# Reading a nanobody interface on a bacterial phosphoesterase

The surface covered by this nanobody (VHH) took in several strands of a bacterial phosphoesterase, the end of a helix and the adjoining loops. It offered a mixture of hydrophobic side chains, charged groups and exposed backbone.

Target sequence, possibly one domain of the protein: MKIGVMSDTHLAHVSDELKTIVEEVFRDTDLILHAGDIVSGRVLSYLESAGVIAVCGNMDYPDVSETLPLKRTLTAGDFKIGLTHGYGSPHGLAQRLRPAFGQIDCLIFGHSHQAMNRQEGSTLYFNPGTALGSVRGRGHSVGLLRLTDRIQGEIIELRSE

Starting nanobody: QVQLVETGGGSVQAGDSLTLSCAASERRLFRYVIGWYRQVPGKEREPVAALIVYEDKTNYADSVEGRFTISRDNAKNTMYLRMSSLKPEDTAVYYCAARLASLSSDEFDYWGQGTQVTVSS

All structures here were predicted, and every verdict on binding came from computation on those structures rather than from measurement. Residues are numbered sequentially along each chain, not by an antibody scheme.

At the start, the binder's CDR1 lay against target Met1, Thr29, Asp30 and Ala76. CDR2 met the strand residues Ile53, Arg72, Leu74 and Thr75, while CDR3 covered Glu48 and Gly51. Each design below made one swap in the best sequence so far, called the parent, and was compared with it.

## 1. L100F

L100F is worth a look, because it was predicted to impair binding severely. In the parent, CDR3 Leu100 rested against target Gly51. Glycine has no side chain, so the leucine lay close to the target's backbone. With phenylalanine, the complex could not be modelled with confidence, and a plausible inference is that the broad, rigid ring did not fit there. The starting design remained the parent.

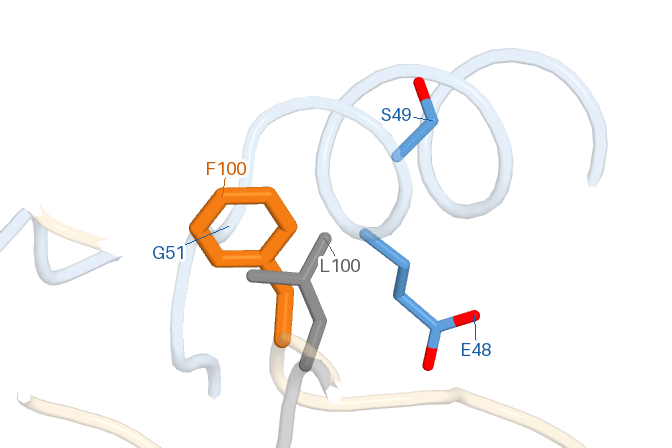
The L100F swap near target Glu48, Ser49 and Gly51, with the old side chain in gray, the new one in orange and target residues in blue. Each close-up shows one of several predicted models, with close polar atoms joined by dashes; some don't hold up in repeat predictions, and the text doesn't count them.

## 2. S104Q

In the S104Q variant, predicted recognition of the target was better. Ser104 in CDR3 had made no lasting contact, whereas Gln104 lay against target Glu48 and hydrogen-bonded to it. Glutamine is longer than serine and ends in an amide that can donate a hydrogen bond to an acidic residue, so the added reach probably explains the gain. This design became the parent.

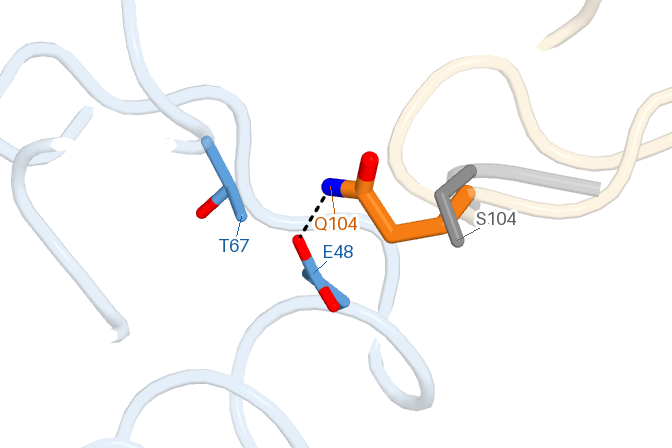
The S104Q swap with target Glu48 and Thr67.

## 3. R28L

Note on R28L: predicted binding went down. In the parent, CDR1 Arg28 hydrogen-bonded to the backbone of target Arg27. Leucine's side chain cannot make such a bond, and it found no stable partner.

Its neighbors did gain contacts: binder Arg27 formed a salt bridge with target Asp30, binder Leu29 touched the same aspartate, and binder Phe30 reached target Leu31. These apparently did not make up for losing the arginine, and the swap was dropped.

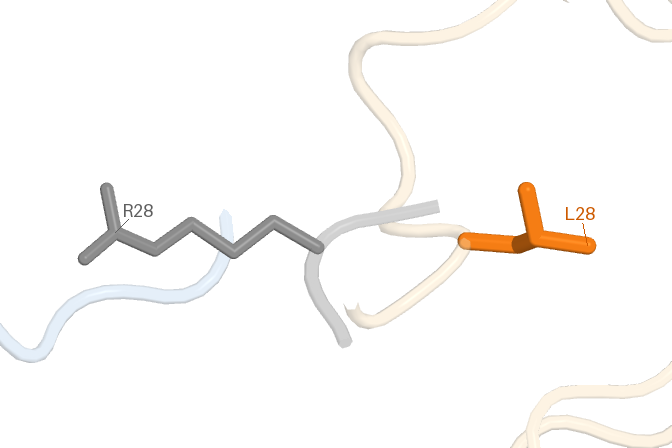
The R28L swap, with the old binder laid onto the new pose and no target residue near enough to be drawn.

## 4. L103E

Against the parent, the L103E variant lost on predicted affinity. CDR3 Leu103 had leaned on target Glu48, but Glu103 only grazed Glu48 and Ser49. A carboxylate placed beside another invites repulsion, which may be why the contact loosened. Farther away, binder Arg31 gained contact with target Ile32, while binder Glu55 lost its salt bridge to target Arg72. Leucine was kept.

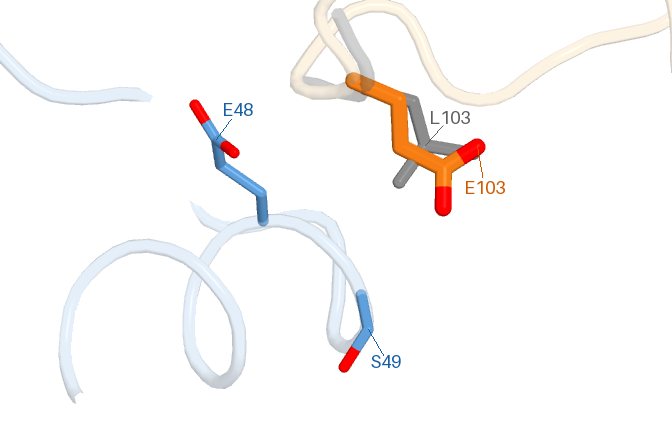
The L103E swap with target Glu48 and Ser49.

## 5. L103P

L103P deserves a look, because it was predicted to weaken binding greatly. The parent's Leu103 lay against target Glu48, but the proline variant yielded no reliable arrangement of the two proteins. Proline has less reach than leucine, restricts the backbone and lacks an amide hydrogen, so it may have distorted this stretch of CDR3. The parent was unchanged.

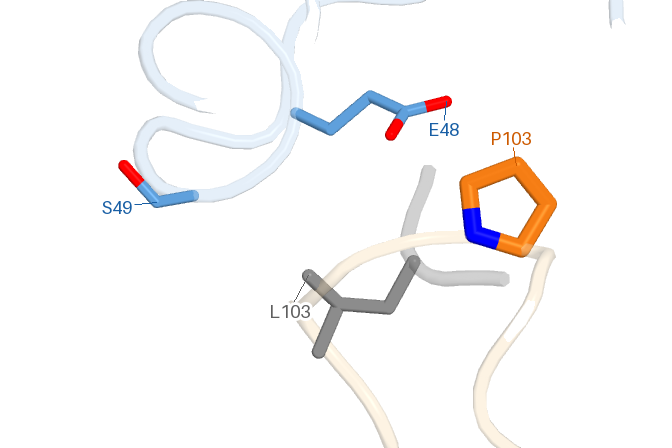
The L103P swap with target Glu48 and Ser49.

## 6. Y54F

In the Y54F variant, modelled recognition of the target improved. CDR2 Tyr54 had nestled against target Ile53 and Leu74, hydrogen-bonded to Arg72, and made a backbone-to-backbone hydrogen bond with Thr75. Phe54 kept the hydrophobic contacts and the backbone bond, but lay against Arg72 instead of hydrogen-bonding to it.

The residues differ only by a hydroxyl, which seems to have been a poor bargain in this largely nonpolar site. A hydrogen bond does not always repay the cost of taking a polar group out of water. Phe54 was carried forward alongside Gln104.

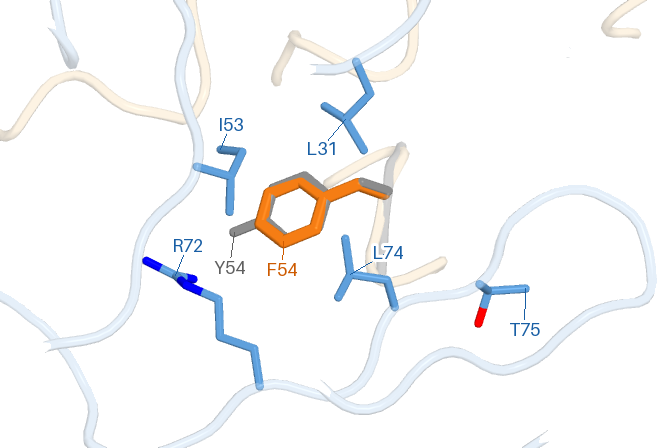
The Y54F swap among target Leu31, Ile53, Arg72, Leu74 and Thr75.

## 7. F54L

Note on F54L: computed binding fell sharply. Leu54 preserved the backbone bond to target Thr75 and the contact with Leu74, but it touched Leu31 in place of Ile53 and Arg72. Binder Arg31 also lost its hydrogen bond to the backbone of target Thr29, and binder Asp56 came away from Thr75. Hydrophobicity alone seemed insufficient, with the ring's length and flat face probably needed to span the site. Phenylalanine stayed.

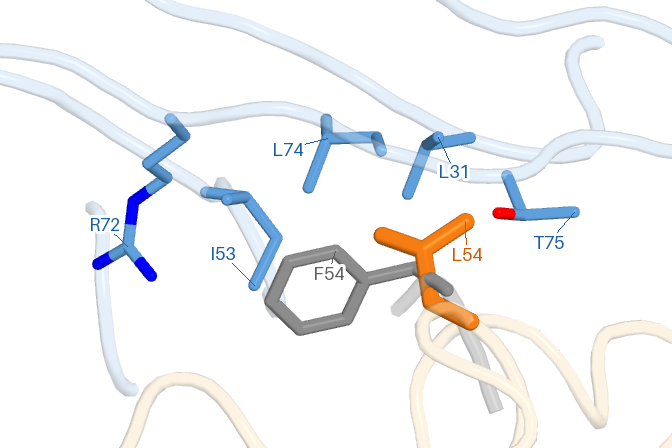
The F54L swap among target Leu31, Ile53, Arg72, Leu74 and Thr75.

## 8. F30Q

Against the parent, the F30Q variant roughly tied on predicted affinity. CDR1 Phe30 had contacted target Met1 and Ala76. Gln30 held on to Met1 and exchanged Ala76 for Leu31. The site evidently did not require a ring, perhaps because glutamine's methylene groups supplied some nonpolar contact of their own. With no gain, the swap was not adopted.

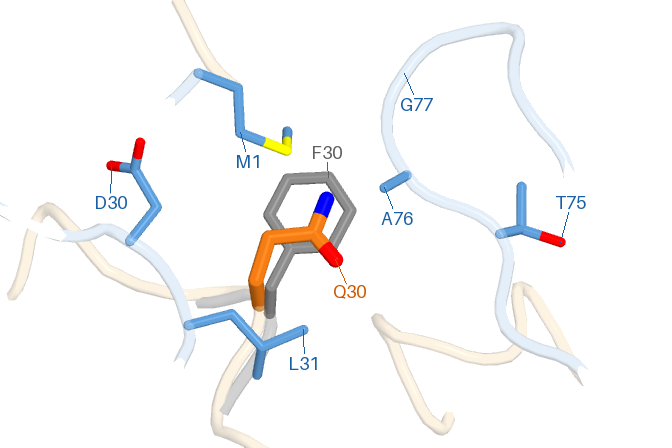
The F30Q swap near target Met1, Leu31 and Ala76.

## 9. L103P

L103P merits a second look, because it was predicted to impair binding severely in the parent carrying Phe54 as well. Leucine's contact with target Glu48 again gave way to a complex that could not be placed with any certainty. The improvement in CDR2 did not rescue it, consistent with a problem local to CDR3. Leu103 was retained.

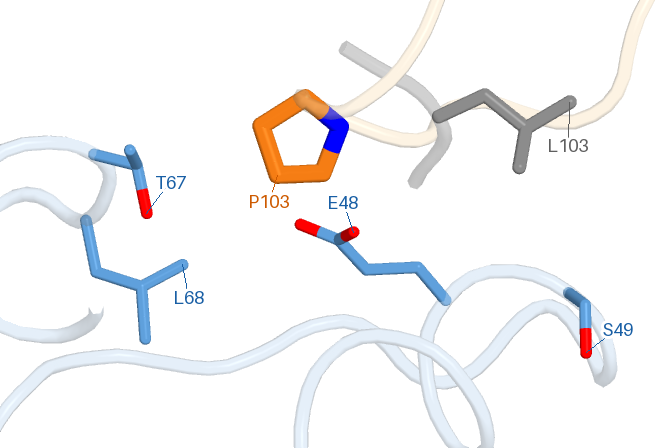
The L103P variant laid onto the earlier design's pose, with target Glu48, Ser49, Thr67 and Leu68.

## 10. L100R

In the L100R variant, predicted recognition of the target was far poorer. Leu100 had sat against target Gly51, and with arginine no trustworthy model of the complex emerged. Arginine is long and charged, phenylalanine is aromatic and neutral, and both fared badly here. Their shared feature, greater size than leucine, suggests limited room. The swap was discarded.

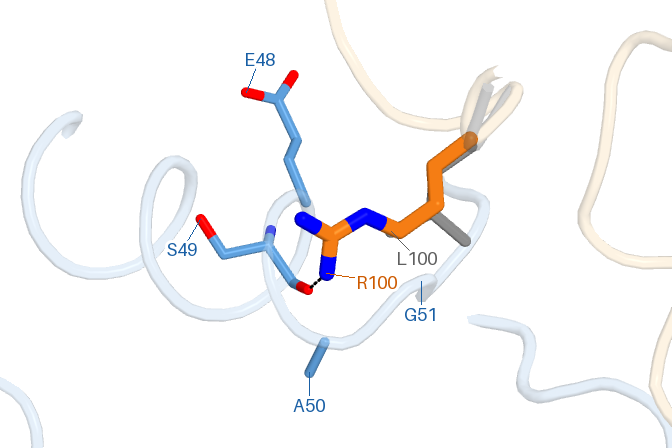
The L100R swap near target Glu48, Ser49, Ala50 and Gly51.

## 11. S102Y

Note on S102Y: predicted binding dropped steeply. CDR3 Ser102 had tucked against target Glu48 and Gly51 and hydrogen-bonded to the backbone of Glu48. The tyrosine variant had no dependable pose from which to read contacts. Tyrosine also carries a hydroxyl, but at the far end of a large ring, which probably could not be housed so near the target's backbone. Serine was kept.

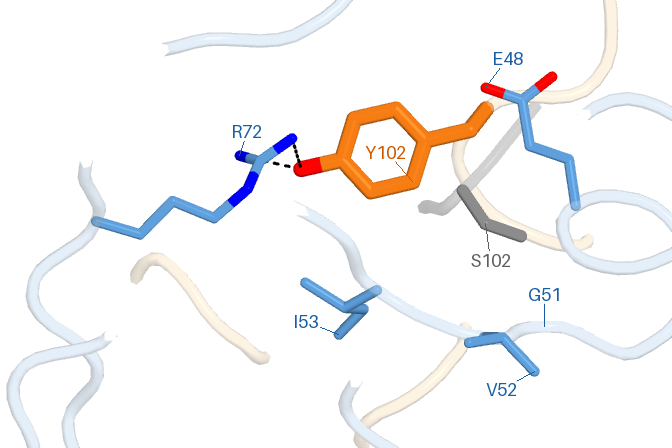
The S102Y swap near target Glu48, Gly51, Val52, Ile53 and Arg72.

## 12. F30M

Against the parent, the F30M variant won on predicted affinity. Met30 kept phenylalanine's contacts with target Met1 and Ala76 and added Leu31. Next door, binder Arg31 gained a further hydrogen bond to target Thr29.

Methionine is both flexible and nonpolar, which may have let it settle across the whole patch, where phenylalanine had missed Leu31 and glutamine had missed Ala76. Met30 joined Phe54 and Gln104 in the new parent.

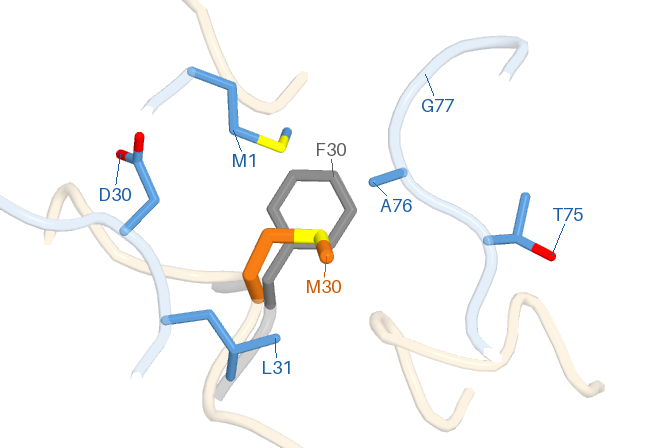
The F30M swap near target Met1, Leu31 and Ala76.

## 13. F54T

F54T is worth examining, because it was predicted to impair binding. Thr54 kept the backbone bond with target Thr75 and touched Leu31, but gave up the ring's contacts with Ile53, Arg72 and Leu74. Binder Arg31 lost its added bond to target Thr29 and gained one to the backbone of Ala50. The small, polar threonine probably left the site underfilled, although the contacts do not explain why it cost less than leucine had. The parent stood.

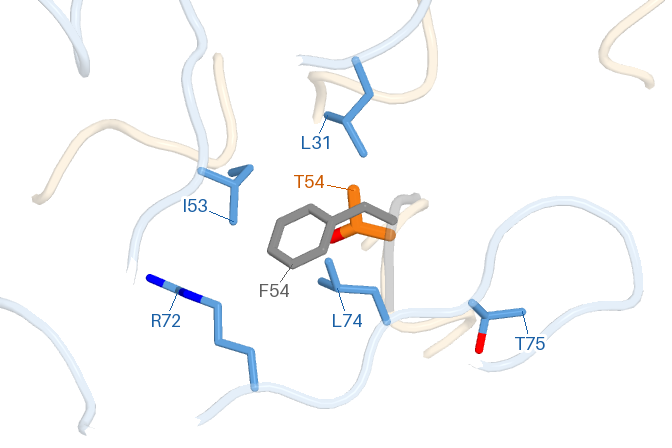
The F54T swap among target Leu31, Ile53, Arg72, Leu74 and Thr75.

## 14. R27S

In the R27S variant, predicted recognition of the target was essentially intact. Binder Arg27 in CDR1 had formed a salt bridge with target Asp30 and a hydrogen bond to the backbone of Asp28, whereas Ser27 merely brushed Asp30. Those interactions apparently contributed little overall, as can happen when water competes for charged groups. The swap brought no advantage, so arginine remained.

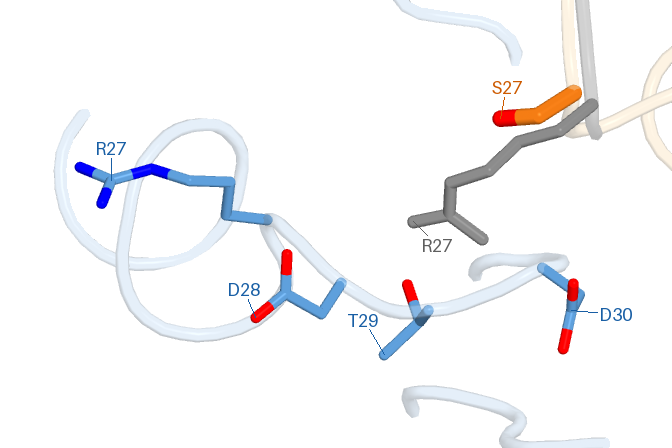
The R27S swap beside target Arg27, Asp28, Thr29 and Asp30.

## 15. S102A

Note on S102A: predicted binding stayed about level. Ala102 still fitted against target Glu48 and Gly51, though without serine's hydrogen bond to the Glu48 backbone. Elsewhere, binder Arg31 lost contact with target Ile32. Read together with the tyrosine result, this suggests that small size mattered more here than the hydroxyl. The parent kept Ser102.

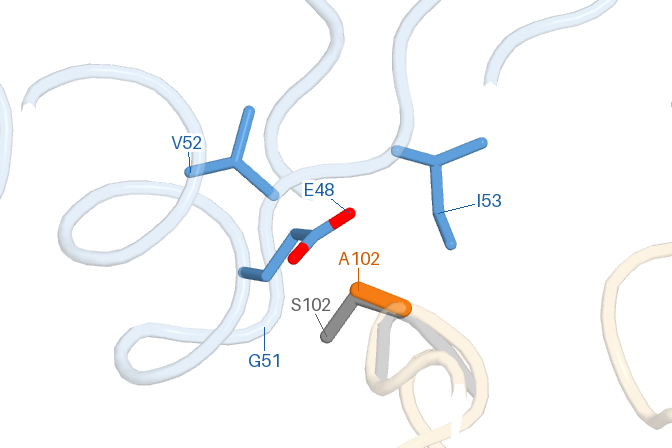
The S102A swap near target Glu48, Gly51, Val52 and Ile53.

## 16. F54I

Against the parent, the F54I variant lost on expected affinity. Ile54 retained target Ile53, Leu74 and the backbone bond with Thr75, and it added Leu31, but it no longer reached Arg72. Binder Arg31 lost its added bond to target Thr29 and its contact with Ile32. Like leucine and threonine, isoleucine lacked a flat face to lay against the arginine, a likely part of the loss. The swap was not kept.

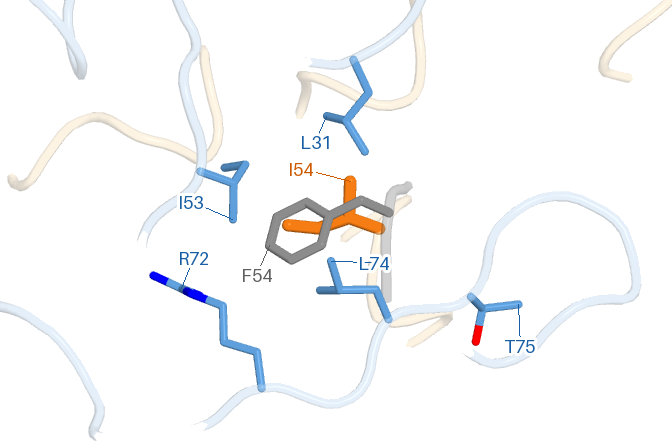
The F54I swap among target Leu31, Ile53, Arg72, Leu74 and Thr75.

## The resulting design

The best design overall was F30M/Y54F/S104Q, with one swap in each CDR. Its interface was modelled with confidence, and its predicted binding was far better than that of the starting nanobody.

Final sequence: QVQLVETGGGSVQAGDSLTLSCAASERRLMRYVIGWYRQVPGKEREPVAALIVFEDKTNYADSVEGRFTISRDNAKNTMYLRMSSLKPEDTAVYYCAARLASLQSDEFDYWGQGTQVTVSS

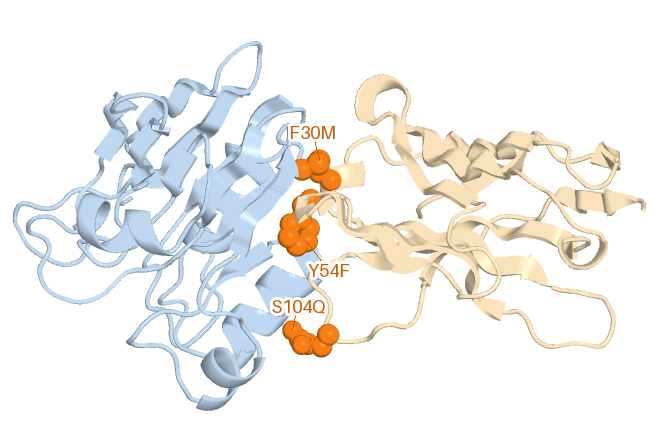
The whole final complex, with the target in pale blue, the binder in pale orange and the side chains that differ from the start as orange spheres.

## What the predictions favored

In CDR2, the predictions favored an aromatic ring at binder position 54, spanning target Ile53, Leu74 and Arg72. Phenylalanine did better than tyrosine, and leucine, isoleucine and threonine all fell short despite keeping the backbone bond to Thr75. The neighboring salt bridge from binder Glu55 to target Arg72 was present in the final model but was never tested directly.

In CDR1, they favored flexible, nonpolar methionine at position 30, over target Met1, Leu31 and Ala76, and arginine rather than leucine at position 28. Binder Arg31 engaged target Thr29 through Ile32, though it too was never swapped. Position 27 could give up its salt bridge at little predicted cost.

In CDR3, around target Glu48 and Gly51, they favored leucine at 100 and 103, a small residue such as serine or alanine at 102, and glutamine at 104 to hydrogen-bond with Glu48. The choices to avoid there were side chains bulkier than leucine at 100, a large ring at 102, and either a negative charge or proline at 103.